# Teaching a Nanobody to Hold an Arginine-Rich Helical Site

## The target and its site

The target is an HTH luxR-type domain from a *Tessaracoccus* protein, a helical fold of a kind best known for binding DNA in bacterial regulators. The binder is a nanobody of 119 residues. Both chains are numbered sequentially from their first residue.

Target sequence: MGQRLARYPGLVVAPNPVAGGVDGALTRRQREVLQALAEGGTMADVARRLVVSTETVRSTAKAAYKRLGAGDRAGALAIARARGLI

Starting nanobody: QVQLQESGGGLVQAGGSLRLSCAASGTISSITTGGWYRQAPGKQREWVAGINRDGKTRYADFVKGRFTISRDNAKNTVFLQMNSLKPEDTAVYYCNRYYWVGGTLISPWGKGTQVTVSS

Here is the predicted structure of the unmutated complex.
């Protein structure tokens, strides 16, 4: 089901990002947004935590969903966890 | 791997100032964002302030210019300068930060530091 970490680092070993911060499926920004979404809250809550606009969160999430082949947030988070991206 | 340590809390009179620190230890590839939260007895944890990798900052409405978040990337430390403290600021203050450790993104929480403001 994927990893949930409230206070401790995860033990999932993912490949290091390639030069430029991409691991072949998602950018680092997309990974950060998905991780924040997995921790809960609305798009506005995530925007506040990441100190970006709500529009930035929405557009970054949409691009991440497309790259994962997901139709919605729940599907995207499930895929991301299964692949160790979050 | 990465642990956060909050410090700088204590007992202070209303109108006083405190400076909180959140130091990260362990091996870190890069830092993204930092944030301060607080939790008073019987209340839910609430977001106080945040700073992103570009140095942009945001504050909760109740801060009203009294607090300033900043960082020292060389020391992997985020700060919260708290001025004009009020009794209602009494809470445990927590730090939460996003870090890359190699290709893994983590979001640890510190153990908290108590701030008590007497009237």
């Amino acid at each position: 089901m994927g990893q949930r970490l409230a206070r401790y680092p995860g033990l999932v070993v993912a490949p290091n990002p390639v030069a430029g911060g991409v691991d072949g499926a998602l950018t680092r920004r997309q990974r950060e947004v998905l991780q924040a979404l997995a921790e809960g809250g609305t798009m506005a809550d995530v925007a506040r935590r990441l100190v970006v606009s709500t529009e930035t969160v929405r557009s970054t999430a949409k691009a991440a969903y497309k790259r994962l082949g997901a139709g919605d947030r729940a599907g995207a988070l499930a895929i991301a966890r299964a692949r160790g991206l979050i | 791997q990465v642990q956060l340590q909050e410090s700088g809390g204590g007992l202070v009179q209303a109108g006083g100032s405190l400076r909180l620190s959140c130091a990260a230890s362990g091996t870190i590839s890069s830092i993204t964002t930092g944030g301060w939260y607080r939790q008073a007895p019987g209340k839910q944890r609430e977001w106080v302030a945040g700073i992103n990798r570009d140095g942009k900052t945001r504050y909760a409405d109740f801060v009203k210019g009294r607090f300033t978040i900043s960082r020292d990337n060389a020391k992997n430390t985020v700060f919260l300068q708290m001025n004009s403290l009020k009794p209602e600021d009494t809470a445990v203050y927590y730090c939460n930060r996003y870090y890359w450790v190699g290709g893994t993104l983590i979001s640890p929480w510190g153990k908290g530091t108590q701030v008590t403001v007497s009237s």

The site is largely helical. Target Arg28, Arg31, Glu32, Gln35, Ala36 and Glu39 line one part of it; target Arg48 and Leu50 lie in another, followed by Val51 and Val52 in a loop. It therefore mixes positive charge, a few acids and small greasy patches.

All structures and outcomes here were computed, not measured. Each mutant was compared with the reference, the best design so far. A mutant predicted to do better became the new reference with all its replacements; otherwise the reference stood.

## CDR3 and CDR2 across the site

The first mutant combined T32N in CDR1 with W100Y + T104I in CDR3. It was predicted to destabilize the complex strongly. In the reference, binder Trp100 packed against target Arg28, Arg31 and Glu32 and hydrogen-bonded to Glu32, while Thr32 also packed on Glu32. Thr104 had no steady contact. The mutant's own contacts could not be modelled with confidence, so the loss cannot be assigned to one replacement.

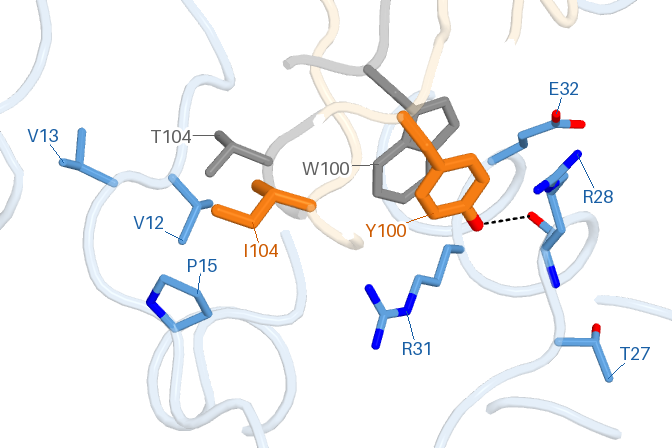
W100Y and T104I in close-up, with the old side chains gray, the new ones orange and target residues including Arg28, Arg31 and Glu32 blue. Here and below, any dashes link polar atoms that lie close in one sampled model; the text counts only contacts that most of the models share.

The second mutant carried G50A + I51G in CDR2 and Y98I in CDR3. The predicted effect was strongly negative. Binder Tyr98 had packed on target Ala36, Glu39 and Leu50 and hydrogen-bonded to Glu39; Gly50 and Ile51 only grazed Val51. Isoleucine cannot make that side-chain hydrogen bond, which may have contributed, but the three changes were not separated.

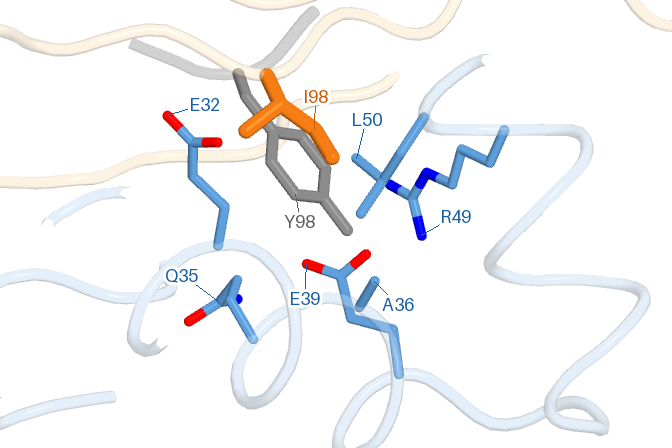
Y98I in close-up, with target Glu32, Gln35, Ala36, Glu39, Arg49 and Leu50.

Next came R58W in CDR2 with S107M in CDR3. This pair, too, was predicted to destabilize the complex by a large margin. The reference's Arg58 packed on target Val51 and hydrogen-bonded to the backbone of Val52, and its Ser107 hydrogen-bonded to Glu39. Neither new side chain can carry a charge, and methionine lacks serine's hydroxyl; lost polar contacts are a plausible cause, though the new arrangement stayed unclear.

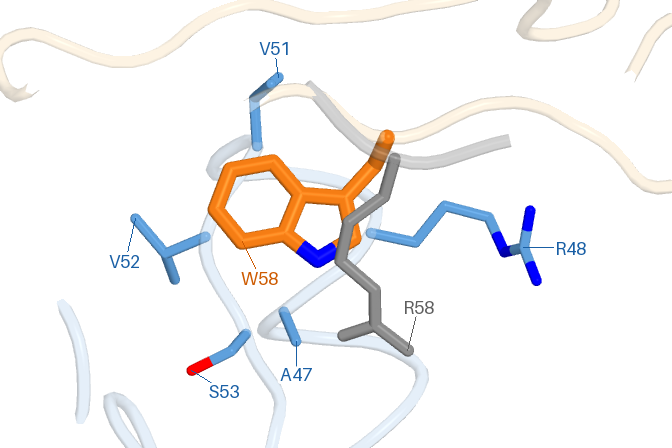
R58W in close-up, with target Ala47, Arg48, Val51, Val52 and Ser53.

The following mutant made one replacement, N52H, in CDR2. It was predicted to destabilize the complex, though less drastically. Binder Asn52 had hydrogen-bonded to the backbone of target Val51 and packed on the same residue. Histidine is also polar but bulkier, so its size may have disturbed a snug contact. No reliable view of the new contacts was available to check this.

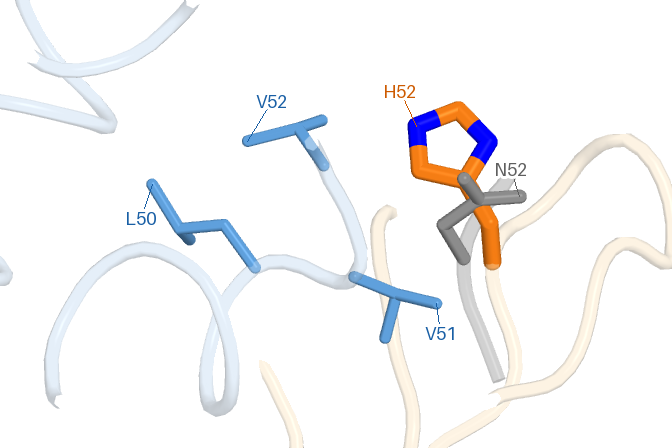
N52H in close-up, with target Leu50, Val51 and Val52.

## CDR2 and the reach of CDR3

Another mutant paired R58M in CDR2 with V101R in CDR3. The predicted effect was negative. Methionine could not replace the hydrogen bond from binder Arg58 to the backbone of target Val52. Val101 had no steady target contact, but an added positive charge may sit poorly near a site rich in arginines. The reference stayed unchanged, and the pair left both explanations open.

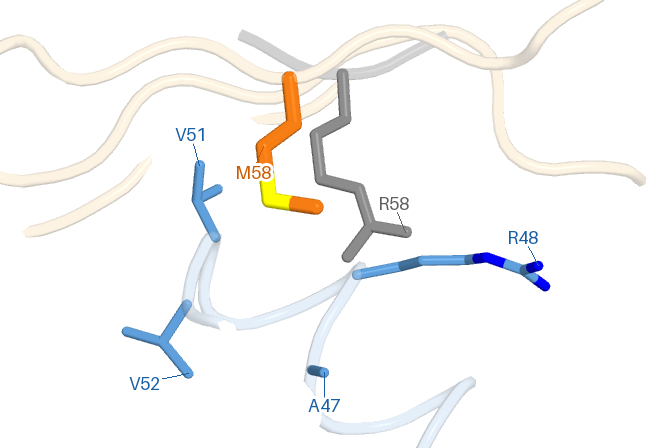
R58M in close-up, with target Ala47, Arg48, Val51 and Val52.

W100R was then tried alone in CDR3. It was predicted to destabilize the complex strongly. Binder Trp100 had packed on target Arg28, Arg31 and Glu32 and hydrogen-bonded to Glu32. Arginine could in principle attract the glutamate, but it gives up the broad aromatic surface and brings positive charge near two arginines, a likely reason for the loss.

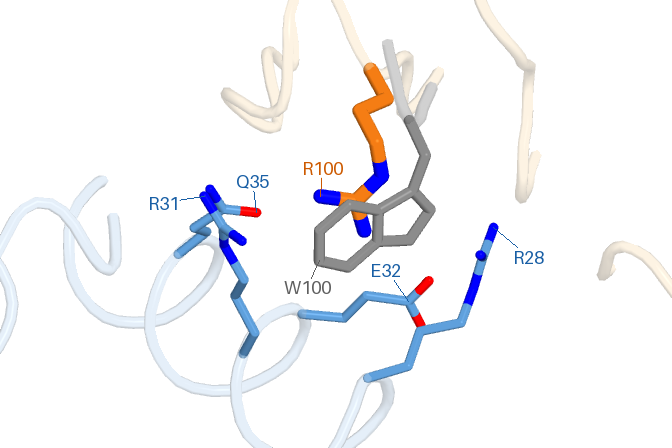
W100R in close-up, with target Arg28, Arg31, Glu32 and Gln35.

P108V, near the end of CDR3, was the next single replacement. The predicted effect was strongly negative, even though binder Pro108 had no steady contact with the target. Contacts therefore do not explain the result. Proline restricts the backbone more than valine does, so a change in loop shape is one possibility.

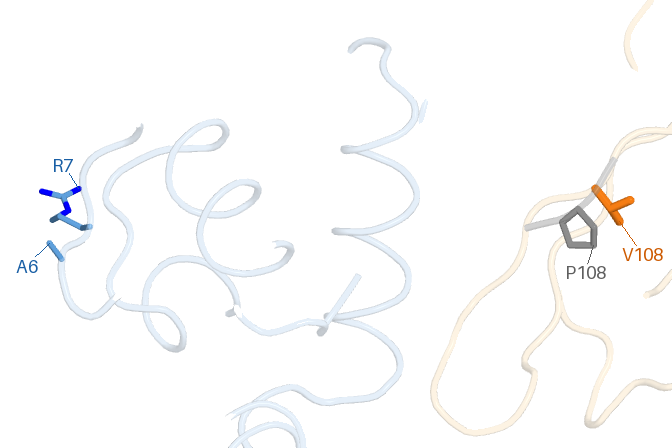
P108V in close-up, with target Ala6 and Arg7.

## CDR1, CDR2 and the CDR3 glycines

The next mutant joined T33W in CDR1, N52V in CDR2 and T104L in CDR3. It was predicted to be far less stable in complex than the reference. Binder Thr33 had packed on target Leu50, and Asn52 had bonded to the backbone of Val51; Thr104 made no steady contact. Valine cannot keep the side-chain hydrogen bond, while tryptophan is much larger than threonine. Either could have hurt, and the combination cannot say which did.

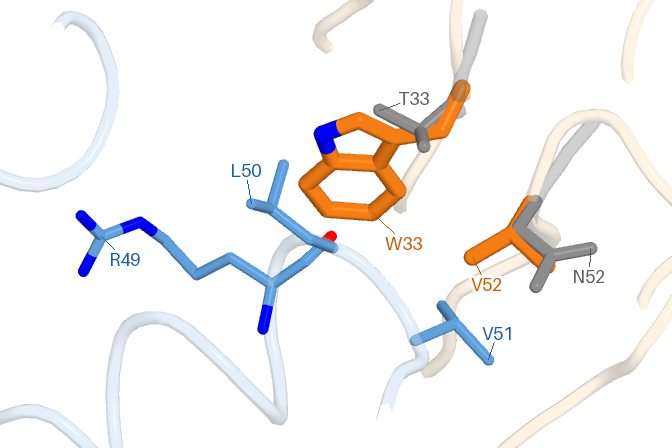
N52V and T33W laid onto the earlier design's pose, with target Arg49, Leu50 and Val51.

G102A + L105K changed two CDR3 positions. The pair was predicted to destabilize the complex by a large margin. Binder Gly102 had made a backbone hydrogen bond to target Arg28, and Leu105 had packed on Glu32 and Gln35. Lysine swaps a greasy side chain for a charged one, a possible cost, but the paired test could not isolate it.

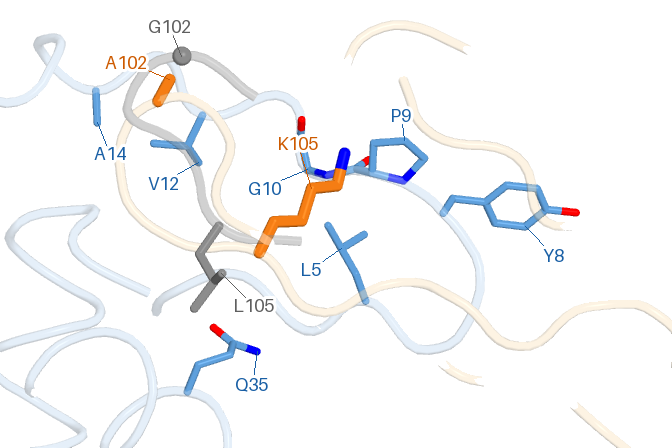
L105K and G102A laid onto the earlier design's pose, with target residues including Tyr8, Pro9, Val12 and Gln35.

G102V followed as a lone replacement in CDR3. The predicted effect was negative, though not among the most severe. The hydrogen bond to target Arg28 came from the binder's backbone, so valine need not abolish it directly. Its added bulk may instead have restricted the loop, but the model left the new contacts unresolved.

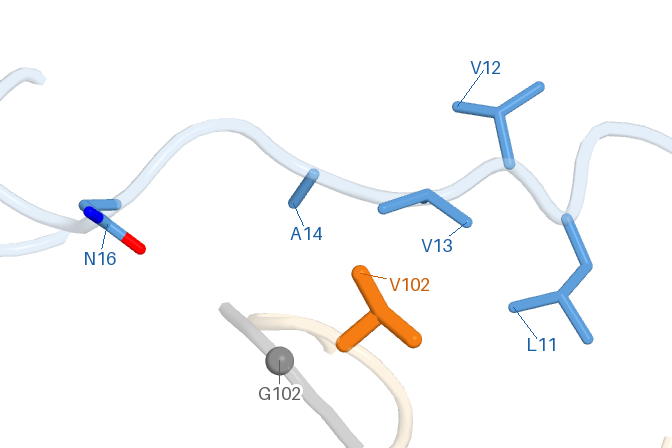
G102V in close-up, with target Leu11, Val12, Val13, Ala14 and Asn16.

The next mutant put T32W in CDR1 together with N52I in CDR2. It was predicted to destabilize the complex strongly. Binder Thr32 had packed on target Glu32, and Asn52 had held the backbone of Val51. Isoleucine cannot form that side-chain hydrogen bond, a likely cost, while the larger tryptophan may have been a burden of its own.

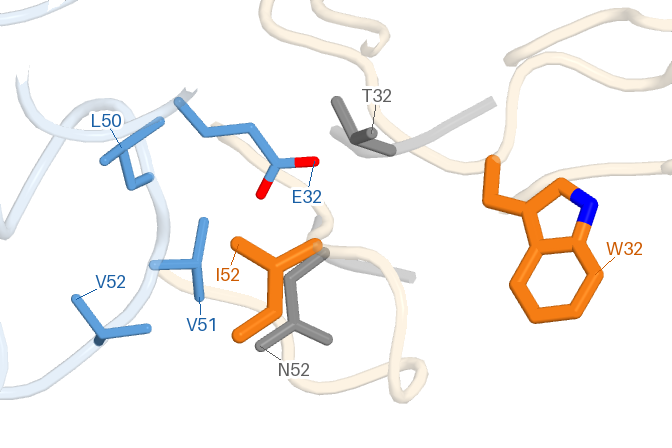
N52I and T32W laid onto the earlier design's pose, with target Glu32, Leu50, Val51 and Val52.

## Around target Leu50

Here T33S in CDR1 was combined with Y98F + G103D in CDR3. The mutant was predicted to stabilize the complex, and it became the new reference. Binder Ser33 kept its packing on target Leu50 and gained a hydrogen bond to the backbone of Arg49. Phe98 lost the bond to Glu39 but packed on Glu32, Gln35, Ala36, Arg49 and Leu50. Asp103 kept the backbone hydrogen bond to Arg31 and added a salt bridge to it.

The modelled pose also shifted, with Thr32 now hydrogen-bonded to Glu32, and Asn96 and Ser107 to Arg49. Opposite charges at Asp103 and Arg31 offer a sensible partial reason, but the gain belongs to the combination.

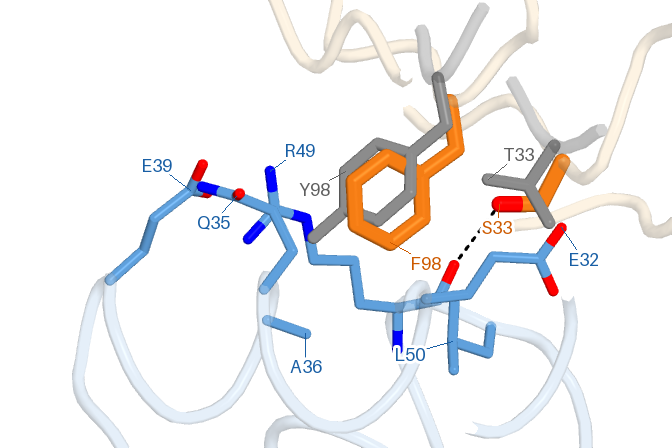
Y98F and T33S in close-up, with target Glu32, Gln35, Ala36, Glu39, Arg49 and Leu50.

G50L was tested alone in CDR2 against this new reference. It was predicted to destabilize the complex by a large margin. Binder Gly50 had only brushed target Val51, so little direct contact was at stake. A large side chain where there had been none may simply not fit.

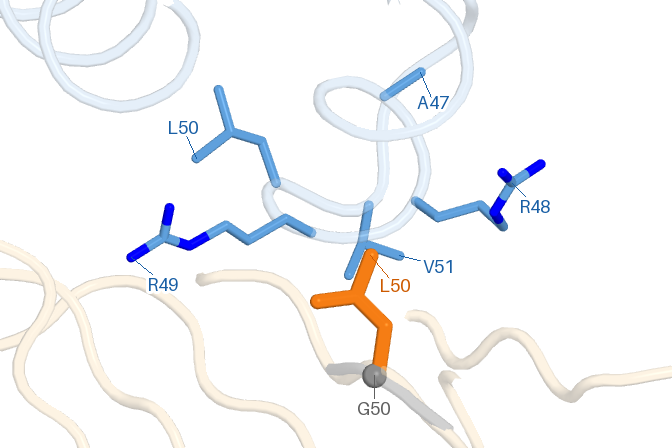
G50L laid onto the earlier design's pose, with target Ala47, Arg48, Arg49, Leu50 and Val51.

G50E placed an acid at the same CDR2 position. The predicted effect was again strongly negative. Negative charge might have been expected to suit nearby target arginines, yet any such attraction did not rescue the mutant. Bulk remains the simplest inference, since leucine and glutamate differ in charge but both greatly exceed glycine in size.

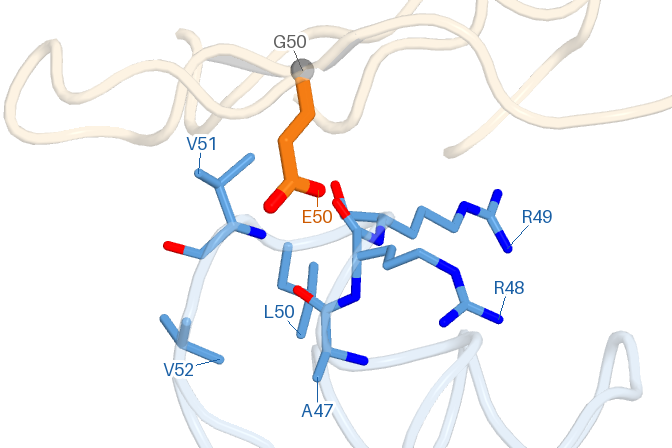
G50E laid onto the earlier design's pose, with target Ala47, Arg48, Arg49, Leu50, Val51 and Val52.

## Beside target Glu32 and Val51

The next mutant joined R58M in CDR2 with L105P in CDR3. It was predicted to stabilize the complex, and both replacements were carried forward. Binder Met58 kept packing on target Val51 but lost Arg58's packing on Arg48 and its hydrogen bond to the backbone of Val52. Pro105 kept Gln35 but lost Glu32, and Phe98 no longer packed on Arg49.

Counting contacts would not predict this gain. Removing a positive charge near Arg48 may have helped, but the pose shifted and the pair was not separated.

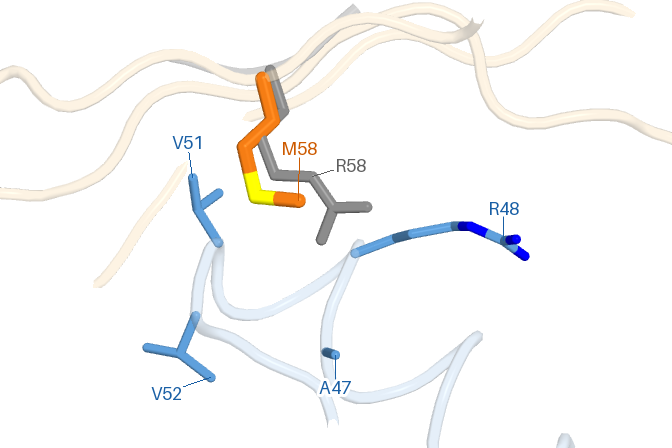
R58M in close-up, with target Ala47, Arg48, Val51 and Val52.

W100Y was tested alone in CDR3. It was predicted to destabilize the complex strongly. Binder Tyr100 kept packing on target Arg28 and Glu32, kept the hydrogen bond to Glu32 and added one to the backbone of Arg28. It lost Arg31, however. Asp103 moved its salt bridge from Arg31 to Arg28, Pro105 picked up packing on Arg31, and Thr32 lost its contacts with Glu32. Tyrosine's smaller aromatic surface probably could not fill tryptophan's place.

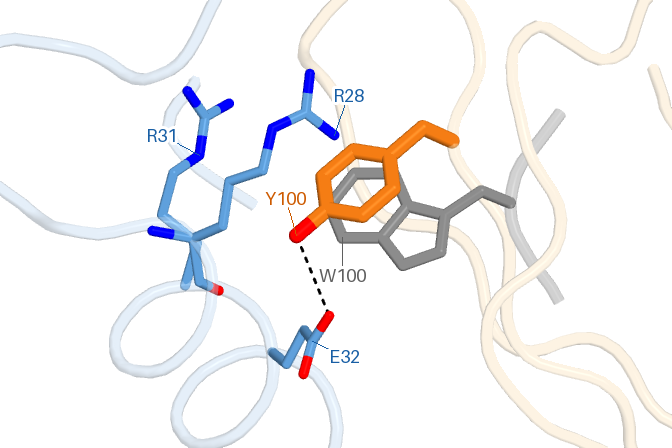
W100Y in close-up, with target Arg28, Arg31 and Glu32.

T32V was the next lone replacement, in CDR1. The predicted effect was positive, and the mutant became the reference. Binder Val32 still packed on target Glu32 but lost threonine's hydrogen bond to it, so the contact list alone does not explain the gain. Valine is close to threonine in size but nonpolar, and may pay less to be buried.

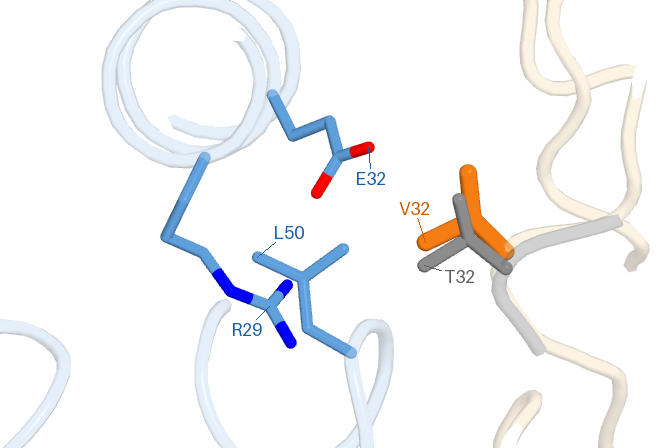
T32V in close-up, with target Arg29, Glu32 and Leu50.

## CDR1, CDR2 and CDR3 together

This mutant carried G34S in CDR1, K56R in CDR2 and F98Y in CDR3. It was predicted to destabilize the complex. Binder Ser34 still only grazed target Val51, while Arg56 gained packing on Val52. Tyr98 gained a hydrogen bond to the backbone of Glu32 but kept packing only on Leu50, losing Phe98's packing on Glu32, Gln35 and Ala36. That lost packing is a reasonable suspect, though not an isolated cause.

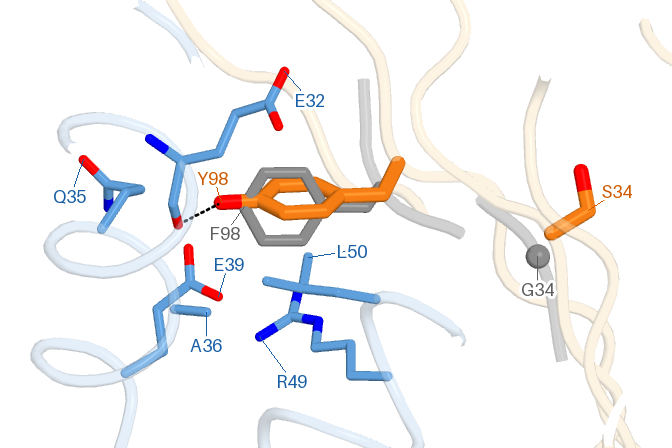
F98Y and G34S in close-up, with target Glu32, Gln35, Ala36, Glu39, Arg49 and Leu50.

N52E in CDR2 was then paired with P105Y in CDR3. The predicted effect was strongly negative, and the reference stood. Binder Asn52 had bonded to the backbone of target Val51 and packed on it; Pro105 had packed on Gln35. Glutamate brings a charge and a longer side chain to a spot that had held a neutral amide, a possible reason, but tyrosine's share is unknown.

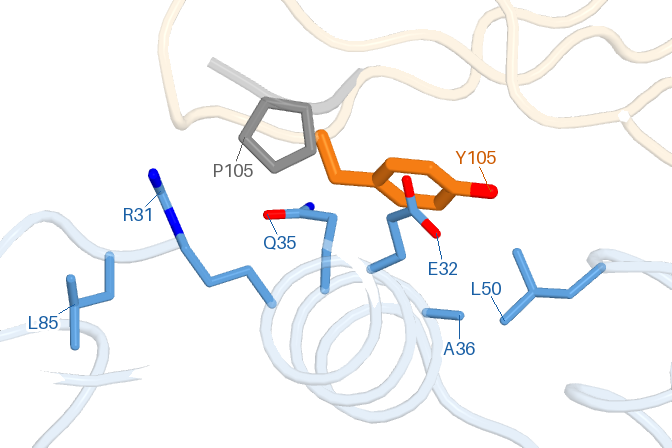
P105Y laid onto the earlier design's pose, with target Arg31, Glu32, Gln35, Ala36, Leu50 and Leu85.

## The complete interface

The best design overall was the reference set by T32V. It carried T32V + T33S + R58M + Y98F + G103D + L105P and was predicted to be far better than the starting nanobody. Its modelled interface deserves moderate confidence.

Best predicted nanobody: QVQLQESGGGLVQAGGSLRLSCAASGTISSIVSGGWYRQAPGKQREWVAGINRDGKTMYADFVKGRFTISRDNAKNTVFLQMNSLKPEDTAVYYCNRFYWVGDTPISPWGKGTQVTVSS

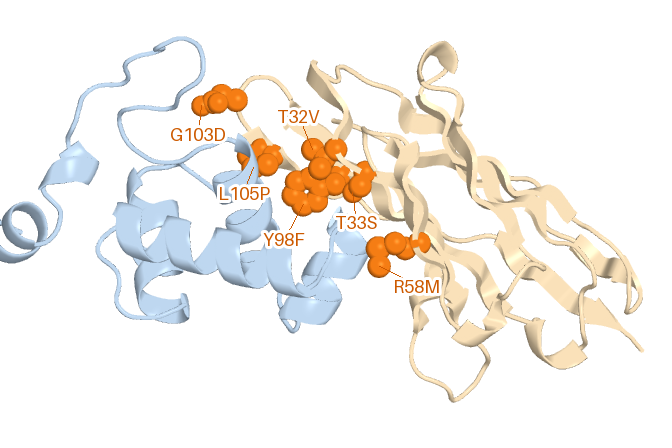
The whole final complex, with the target pale blue, the binder pale orange and the side chains that differ from the start shown as orange spheres.

## What this target wants from a binder

The predictions favor a large aromatic anchor at binder position 100. Trp100 spans target Arg28, Arg31 and Glu32, and both tyrosine and arginine did much worse when tested alone. At position 98, phenylalanine appeared in the best design, packing on Glu32, Gln35, Ala36 and Leu50. Isoleucine and tyrosine appeared in weaker predicted mutants, but always alongside other changes.

In CDR2, the predictions favor keeping Asn52, which holds the backbone of target Val51. Histidine alone was worse, and valine, isoleucine and glutamate all appeared in losing combinations. Gly50 is best left without a side chain: leucine and glutamate each failed alone, and alanine fell in a group. Position 58 is less settled. Methionine appeared in one losing pair and one winning pair, so its value may depend on its surroundings.

In CDR1, a compact nonpolar residue suits position 32, where valine alone brought a predicted gain. Small Ser33 fits the best design, reaching the backbone of target Arg49 and packing on Leu50, although its own share is unproven. Asp103 offers a sensible charge match to Arg31, with the same caution. Pro105 belongs to a winning pair, while lysine and tyrosine there appeared only in losing ones.

Finally, the predictions favor leaving Gly102 and Pro108 alone, even though Pro108 makes no steady target contact. They warn against bulk at tight positions, against trading away the broad surface of Trp100, and against judging a replacement by its number of hydrogen bonds.